# Side-chain replacements in a nanobody against a sigma factor-like protein

The target is a sigma factor-like helix-turn-helix DNA-binding protein from Eubacteriales.

Target sequence: MSQTLEQEVMERLPLWENIESGALLYALKQLDERERYVFLARVLDKRPFDVIGVQLGLSYKGAAAVYYRAIRKLKKSIEGVNGYDI

Starting nanobody, numbered sequentially along the chain: QVQLQESGGGLVQAGGSLRLSCAVSGITVSTAMMYWYRQAPGKQRELVAIITSAGFTIYADSAKGRFTISRDNTKNTVYLQMDNLKPEDTAVYYCNAFLAGRSYWGQGTQVTVSS

The two are predicted to dock like this:
Amino acid sequence: MSQTLEQEVMERLPLWENIESGALLYALKQLDERERYVFLARVLDKRPFDVIGVQLGLSYKGAAAVYYRAIRKLKKSIEGVNGYDI
Amino acid sequence: QVQLQESGGGLVQAGGSLRLSCAVSGITVSTAMMYWYRQAPGKQRELVAIITSAGFTIYADSAKGRFTISRDNTKNTVYLQMDNLKPEDTAVYYCNAFLAGRSYWGQGTQVTVSS
Repeated sequence: MSQTLEQEVMERLPLWENIESGALLYALKQLDERERYVFLARVLDKRPFDVIGVQLGLSYKGAAAVYYRAIRKLKKSIEGVNGYDI
Repeated sequence: QVQLQESGGGLVQAGGSLRLSCAVSGITVSTAMMYWYRQAPGKQRELVAIITSAGFTIYADSAKGRFTISRDNTKNTVYLQMDNLKPEDTAVYYCNAFLAGRSYWGQGTQVTVSS
């Protein structure tokens, strides 16, 4: 998974200081529960993928795959013109 | 056996406050992602607040500035302090935990805000 894609998503979502924004919560609604968990654990709680993998019964690669799938979905959410339903 | 039990709901006038509690057994709240959701009649359940295992908090726009999610790890309990309540906050409020690939739900507590 490209670091460019991850960076693009992070530039468009609220930063950690902006996690109080409802825009972040809206974007997080687009993820399934596992994807949301991995995204928040990685980004906010700063847990490495091997730790996340143990917590979810996944390998390092499995946890990373879930994370980058979440990143792709979040990118799609920000590329939308407007009007994602709540 | 994992159990989540919400309490603290009730009837309150607009502008008032309530504190919801979610007592948890069977898992340690500090190892889970903990959530508050609410569902008003005829509407989809909506995410209100998150507290991560490390303690970072996230709020929906409708809750920001009025609601505070917190956690007491010694009591294994999550709270939602709701201030300046409005009639549109009327809903059943649900506590939710996600841990080890599984989601656990409480039965909900009714919050009713009268004008």

All structures and outcomes here are computed predictions that no measurement has verified.

## 1. T31R/G101S/S103N

In the starting binder, our first parent, T31 in CDR1 grazes target Y37. In CDR3, G101 grazes target L56 and S103 hydrogen-bonds to target E33.

This candidate is predicted to bind more loosely than the parent, which stays. The model cannot place it confidently on the target. Disturbing the bond to E33 is one possible cost, but any of the three replacements could be responsible.

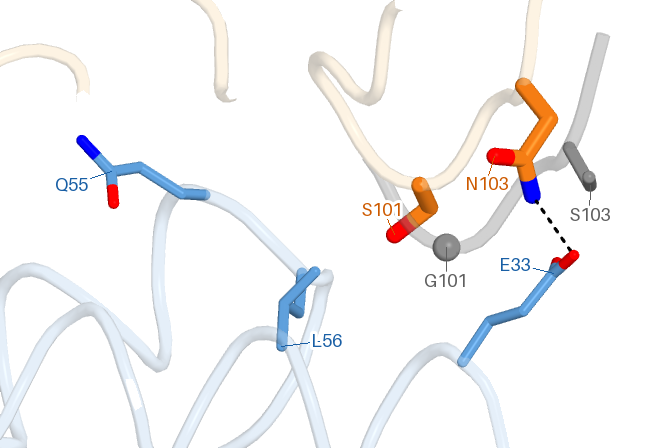
G101S and S103N near target E33, Q55 and L56, with old side chains gray, new ones orange and target residues blue. Only one of the repeated predictions is pictured each time, with dashes for its possible hydrogen bonds; the text counts only contacts that most of the models share.

## 2. A54F/F98D/A100G

Binder A54 in CDR2 rests against target D45 and hydrogen-bonds to it through the backbone. In CDR3, F98 lies against target E33, R34 and Y37, while A100 brushes target Q55 and L56.

In the model this looks like a far worse binder, and it is dropped. No reliable complex emerges. Aspartate at 98 trades a broad ring for a negative charge near target E33, and phenylalanine may crowd position 54, though these effects cannot be separated.

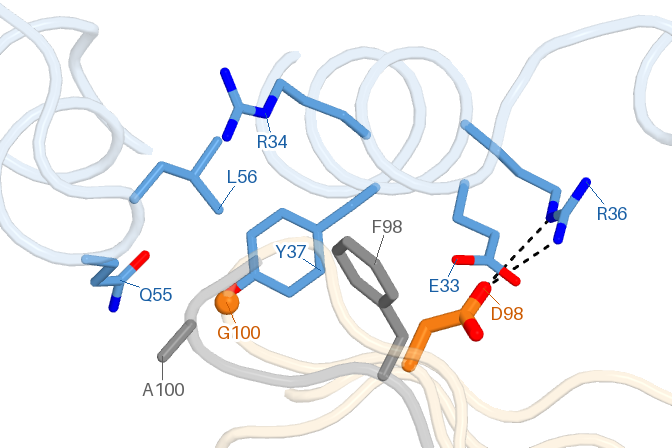
F98D and A100G with target E33, R34, R36, Y37, Q55 and L56.

## 3. F56H

Binder F56, in CDR2, leans on target L44.

With histidine there, the candidate is predicted to outperform the parent, and it becomes the new parent. H56 still leans on target L44, and adds hydrogen bonds to that residue's backbone and to target D45. The likely lesson is that where a greasy side chain sits beside polar groups, a ring containing nitrogen can serve both.

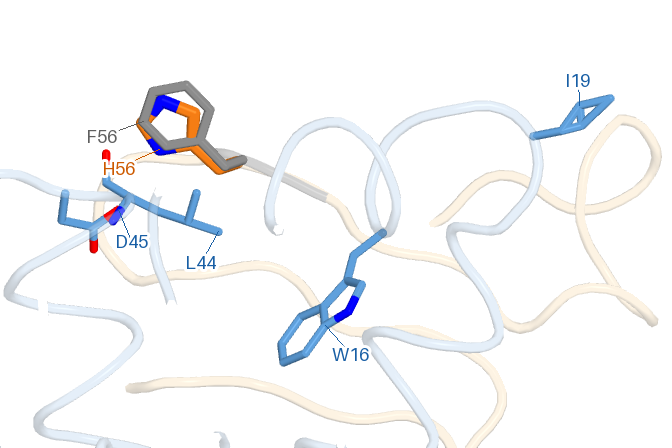
F56H with target W16, I19, L44 and D45.

## 4. M33F/Y35Q/F98R

In CDR1, binder M33 nestles against target Y37, L40 and A41, and Y35 lies along target R36. Binder F98 covers target E33 and Y37.

The predicted effect is to weaken binding greatly, so the parent is kept. The candidate's placement is too uncertain to read contacts from. Three residues facing one target helix change together, and a rigid ring at 33 or polar side chains at 35 and 98 could each spoil the fit.

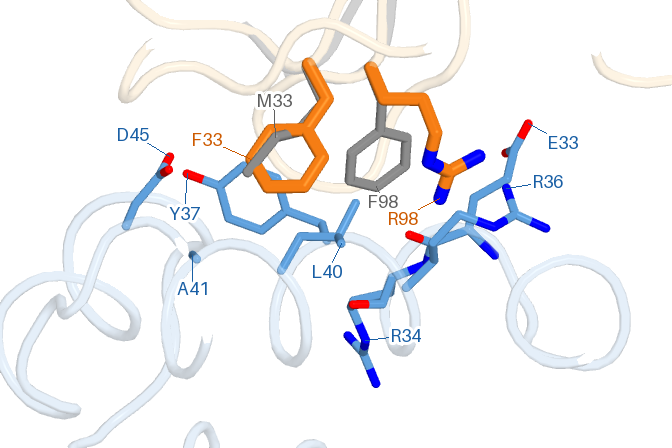
F98R and M33F, laid onto the parent's pose, with target E33, R34, R36, Y37, L40, A41 and D45.

## 5. I50L/Y59W/F98L

In CDR2, binder I50 sits against target L25 and L40, and Y59 only skims target S21, G22 and L25. Binder F98 again starts on target E33 and Y37.

The combination is computed to be unfavorable and is set aside. The nanobody shifts on the target: W59 reaches target N18, and L98 meets target E33, R36 and Y37. Meanwhile L50 has no stable contact, and binder Y35 comes away from target R36. The new contacts apparently fail to repay the lost packing.

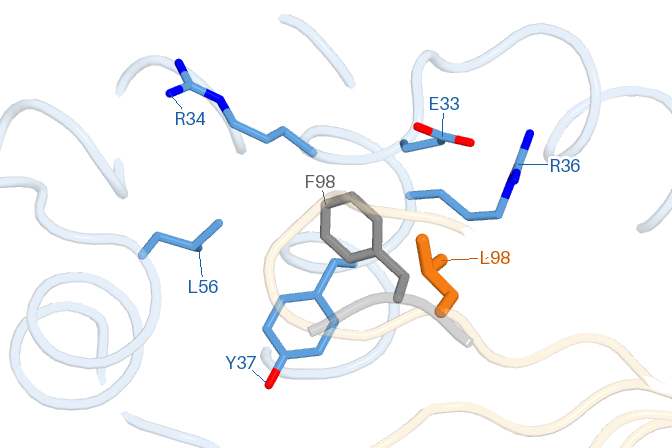
F98L with target E33, R34, R36, Y37 and L56.

## 6. I50S/S53F/I58F

These replacements all fall in CDR2. Binder I50 touches target L25 and L40, and I58 touches target L24, L25 and L44. Binder S53 hydrogen-bonds to target R47 and, through its backbone, to target D45.

The predicted outcome is a steep decline, and the parent stands. The model finds no convincing docking. Serine removes nonpolar surface facing the target's leucines, while either phenylalanine could be too bulky.

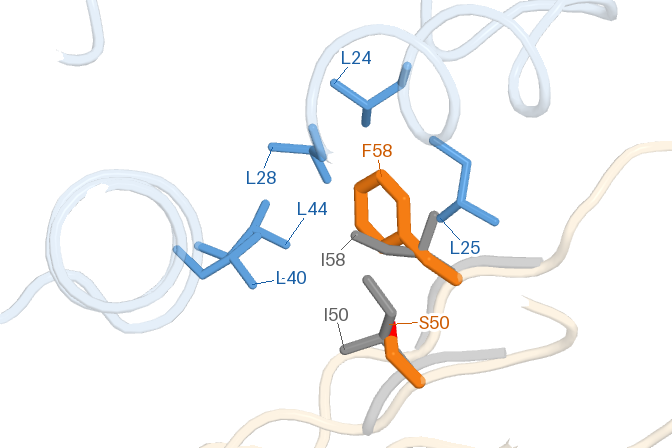
I58F and I50S, laid onto the parent's pose, with target L24, L25, L28, L40 and L44.

## 7. S53R/I58V/G101N

Binder S53 is bonded to target D45 and R47, I58 lies on target L24, L25 and L44, and G101 just reaches target L56.

Predicted binding is much looser than the parent's, so nothing carries forward. Again no trustworthy complex forms. Arginine at 53 would bring bulk and positive charge near target R47, and valine at 58 may fall short of the leucines, but neither is tested alone.

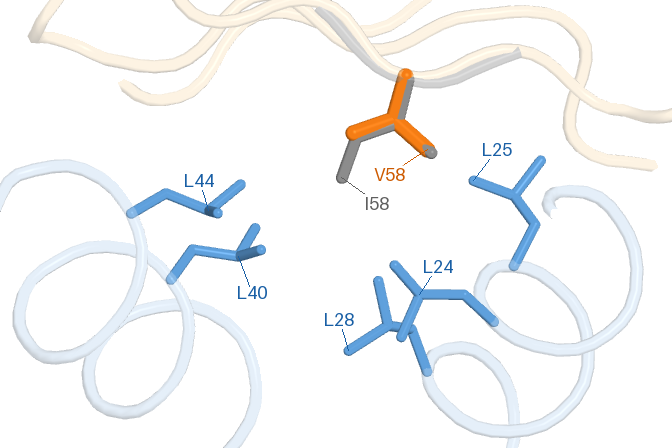
I58V, laid onto the parent's pose, with target L24, L25, L28, L40 and L44.

## 8. S53K

Here binder S53, with its hydrogen bonds to target D45 and R47, is the only residue replaced.

The lysine candidate looks far worse as a predicted binder and is discarded. This replacement alone is enough to leave the docking uncertain. Lysine might seem a natural partner for target D45, but target R47 is close too. Since phenylalanine and arginine here also belong to much poorer candidates, size is a plausible common cause, perhaps compounded by charge.

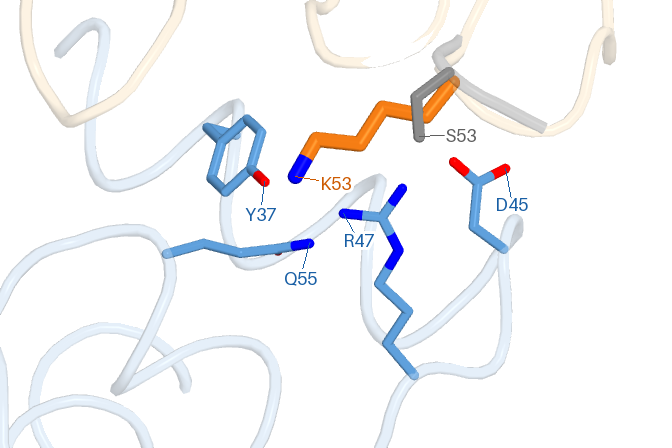
S53K, laid onto the parent's pose, with target Y37, D45, R47 and Q55.

## 9. A54T

Binder A54 touches target D45 and forms a backbone hydrogen bond with it.

Given threonine here, the model expects the parent to remain the better binder, and we keep it. T54 still touches and hydrogen-bonds to target D45, and binder K64 gains a bond to the backbone of target E17. These contacts do not explain the decline. A branched side chain may strain this part of the loop.

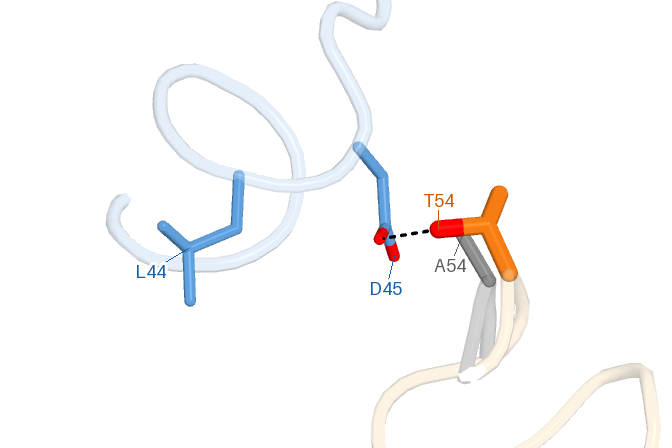
A54T with target L44 and D45.

## 10. S53T

We return to binder S53, whose partners are target D45 and R47.

Threonine leaves predicted binding about as it is, and the parent retains serine. T53 preserves the bonds to both target residues and adds another to D45. A compact side chain seems to be tolerated, although an extra hydrogen bond need not bring a net gain.

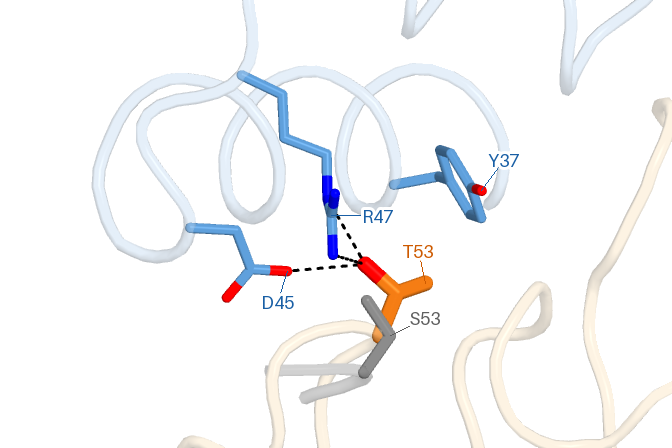
S53T with target Y37, D45 and R47.

## 11. F98I

The ring of binder F98 spreads over target E33 and Y37.

Isoleucine is computed to be highly unfavorable and is not adopted. The model no longer settles on a binding position. Both side chains are hydrophobic, so the site probably needs something more, such as the reach and flat face of a ring.

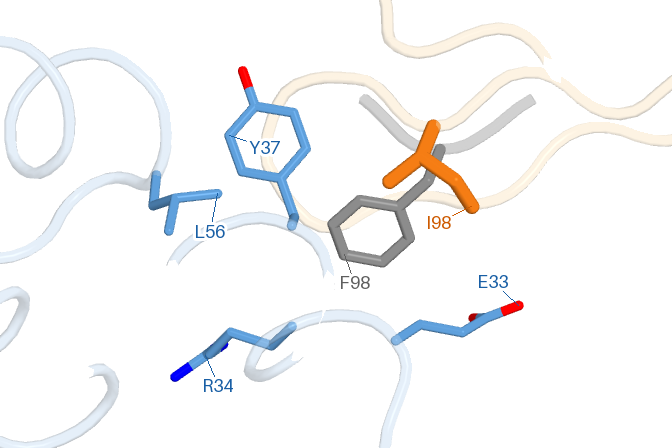
F98I with target E33, R34, Y37 and L56.

## 12. F98V

Valine now takes the place of binder F98 against target E33 and Y37.

The predicted result is a decline, and phenylalanine stays. V98 holds on to target Y37 but loses E33, consistent with a side chain too short to cover the patch. The contacts do not reveal why valine costs less than isoleucine.

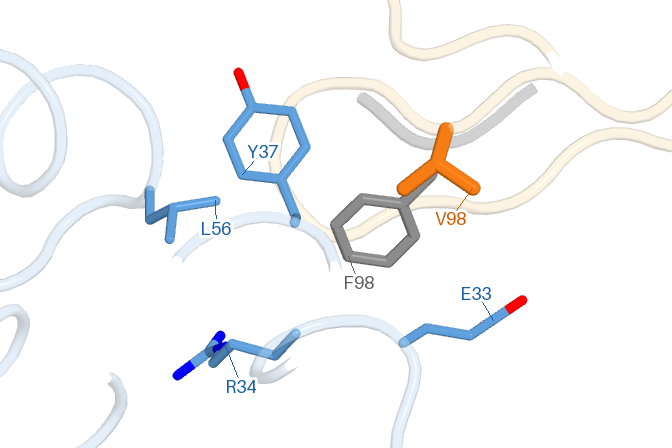
F98V with target E33, R34, Y37 and L56.

## 13. I58L

Binder I58 sits among target L24, L25 and L44.

The leucine candidate is predicted to bind more tightly and becomes the parent, carrying H56 with it. L58 touches the same target residues, so the contacts alone do not account for the gain. Leucine branches one carbon farther from the backbone than isoleucine, which may let it fit this nonpolar surface more comfortably.

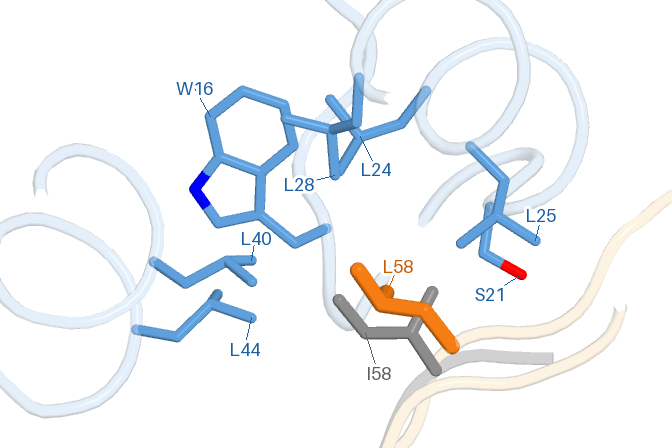
I58L with target W16, S21, L24, L25, L28, L40 and L44.

## 14. L99V

Binder L99, in CDR3, makes no lasting contact with the target.

In the model, valine looks neither better nor worse for binding, and leucine is retained. V99 also stays clear of the target, which probably explains the indifference. Elsewhere, binder S53 gains a hydrogen bond to target D45 without evident benefit.

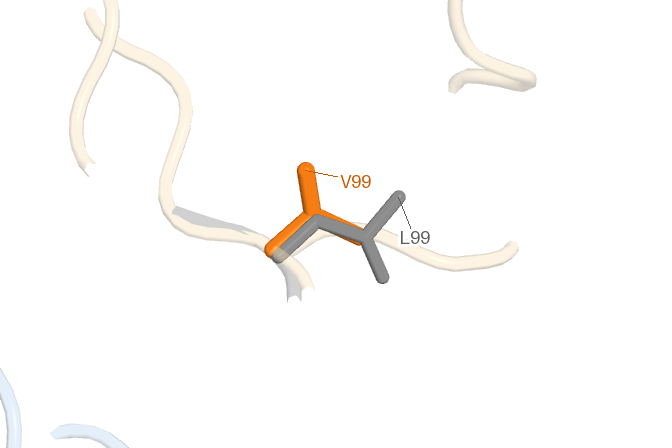
L99V, with no target residue close enough to be drawn.

## 15. T52S/L58I/F98D

Binder T52 in CDR2 touches target L44 and hydrogen-bonds to target D45. Binder L58 lies on target L24, L25 and L44, and F98 in this parent contacts target E33, R34, Y37 and L56.

The parent is predicted to be the better binder and remains in place. S52 keeps threonine's contacts, but I58 holds only target L44, and D98 only target Y37. New hydrogen bonds link binder R45, S53 and D61 to target K29, D45 and S21, respectively. Lost packing probably outweighs them, in keeping with the single replacements at 58 and 98.

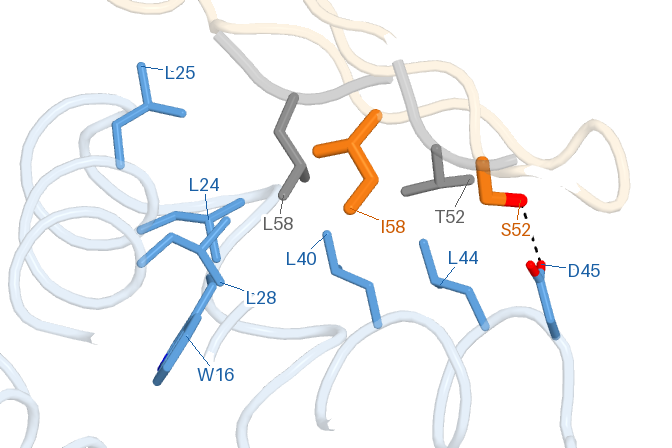
L58I and T52S with target W16, L24, L25, L28, L40, L44 and D45.

## 16. T31D/S53P/A54G

Binder T31 has no steady partner in this parent. Binder S53 hydrogen-bonds to target D45 and R47, while A54 rests on target D45 and bonds to it through the backbone.

Together these replacements are predicted to strengthen binding, and all three are kept. D31 makes a backbone hydrogen bond to target Y37 and touches target Q55. P53 gives up serine's bonds and lies against target Y37, while G54 maintains the backbone bond to target D45.

Elsewhere, binder Y35 gains a hydrogen bond to target R36, L58 reaches target L40, and L99 meets target Q55. Binder M33, Y35 and T52 lose packing against target A41, L40 and L44, respectively. Proline followed by glycine often suits a tight turn and may reshape CDR2 helpfully, but no one replacement can be credited.

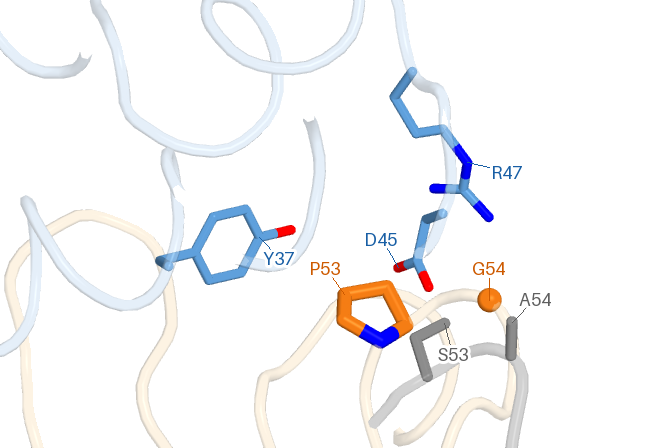
S53P and A54G with target Y37, D45 and R47.

## What this target wants

The best design overall is T31D/S53P/A54G/F56H/I58L. It is predicted to bind far better than the starting nanobody, with a confidently modelled interface.

Final sequence: QVQLQESGGGLVQAGGSLRLSCAVSGITVSDAMMYWYRQAPGKQRELVAIITPGGHTLYADSAKGRFTISRDNTKNTVYLQMDNLKPEDTAVYYCNAFLAGRSYWGQGTQVTVSS

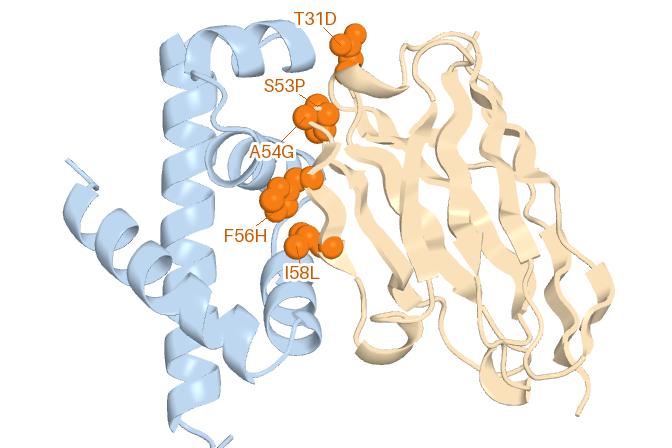
The final complex, with the target pale blue, the binder pale orange and side chains that differ from the start as orange spheres.

Along the target helix bearing E33, R34, R36, Y37 and L40, the predictions favor broad packing. Keep phenylalanine at binder 98, since both isoleucine and valine fall short. Binder M33 covers target Y37 and L40, Y35 engages target R36, and S103 bonds to target E33, although none of these three is tested alone.

Around target D45, the predictions favor compact side chains and a backbone free to hydrogen-bond. Binder T52 and G54 supply the bonds in the final design. Position 53 accepts serine or threonine, and does well as proline alongside G54 and D31, the last of which reaches target Y37 and Q55.

Against the target's leucines, the favored residues are leucine at binder 58 and histidine at 56, where a polar ring suits the boundary between target L44 and D45. The predictions argue against long or bulky side chains at 53, enlarging 54, and giving up the ring at 98, and they give little reason to trade good packing for extra hydrogen bonds.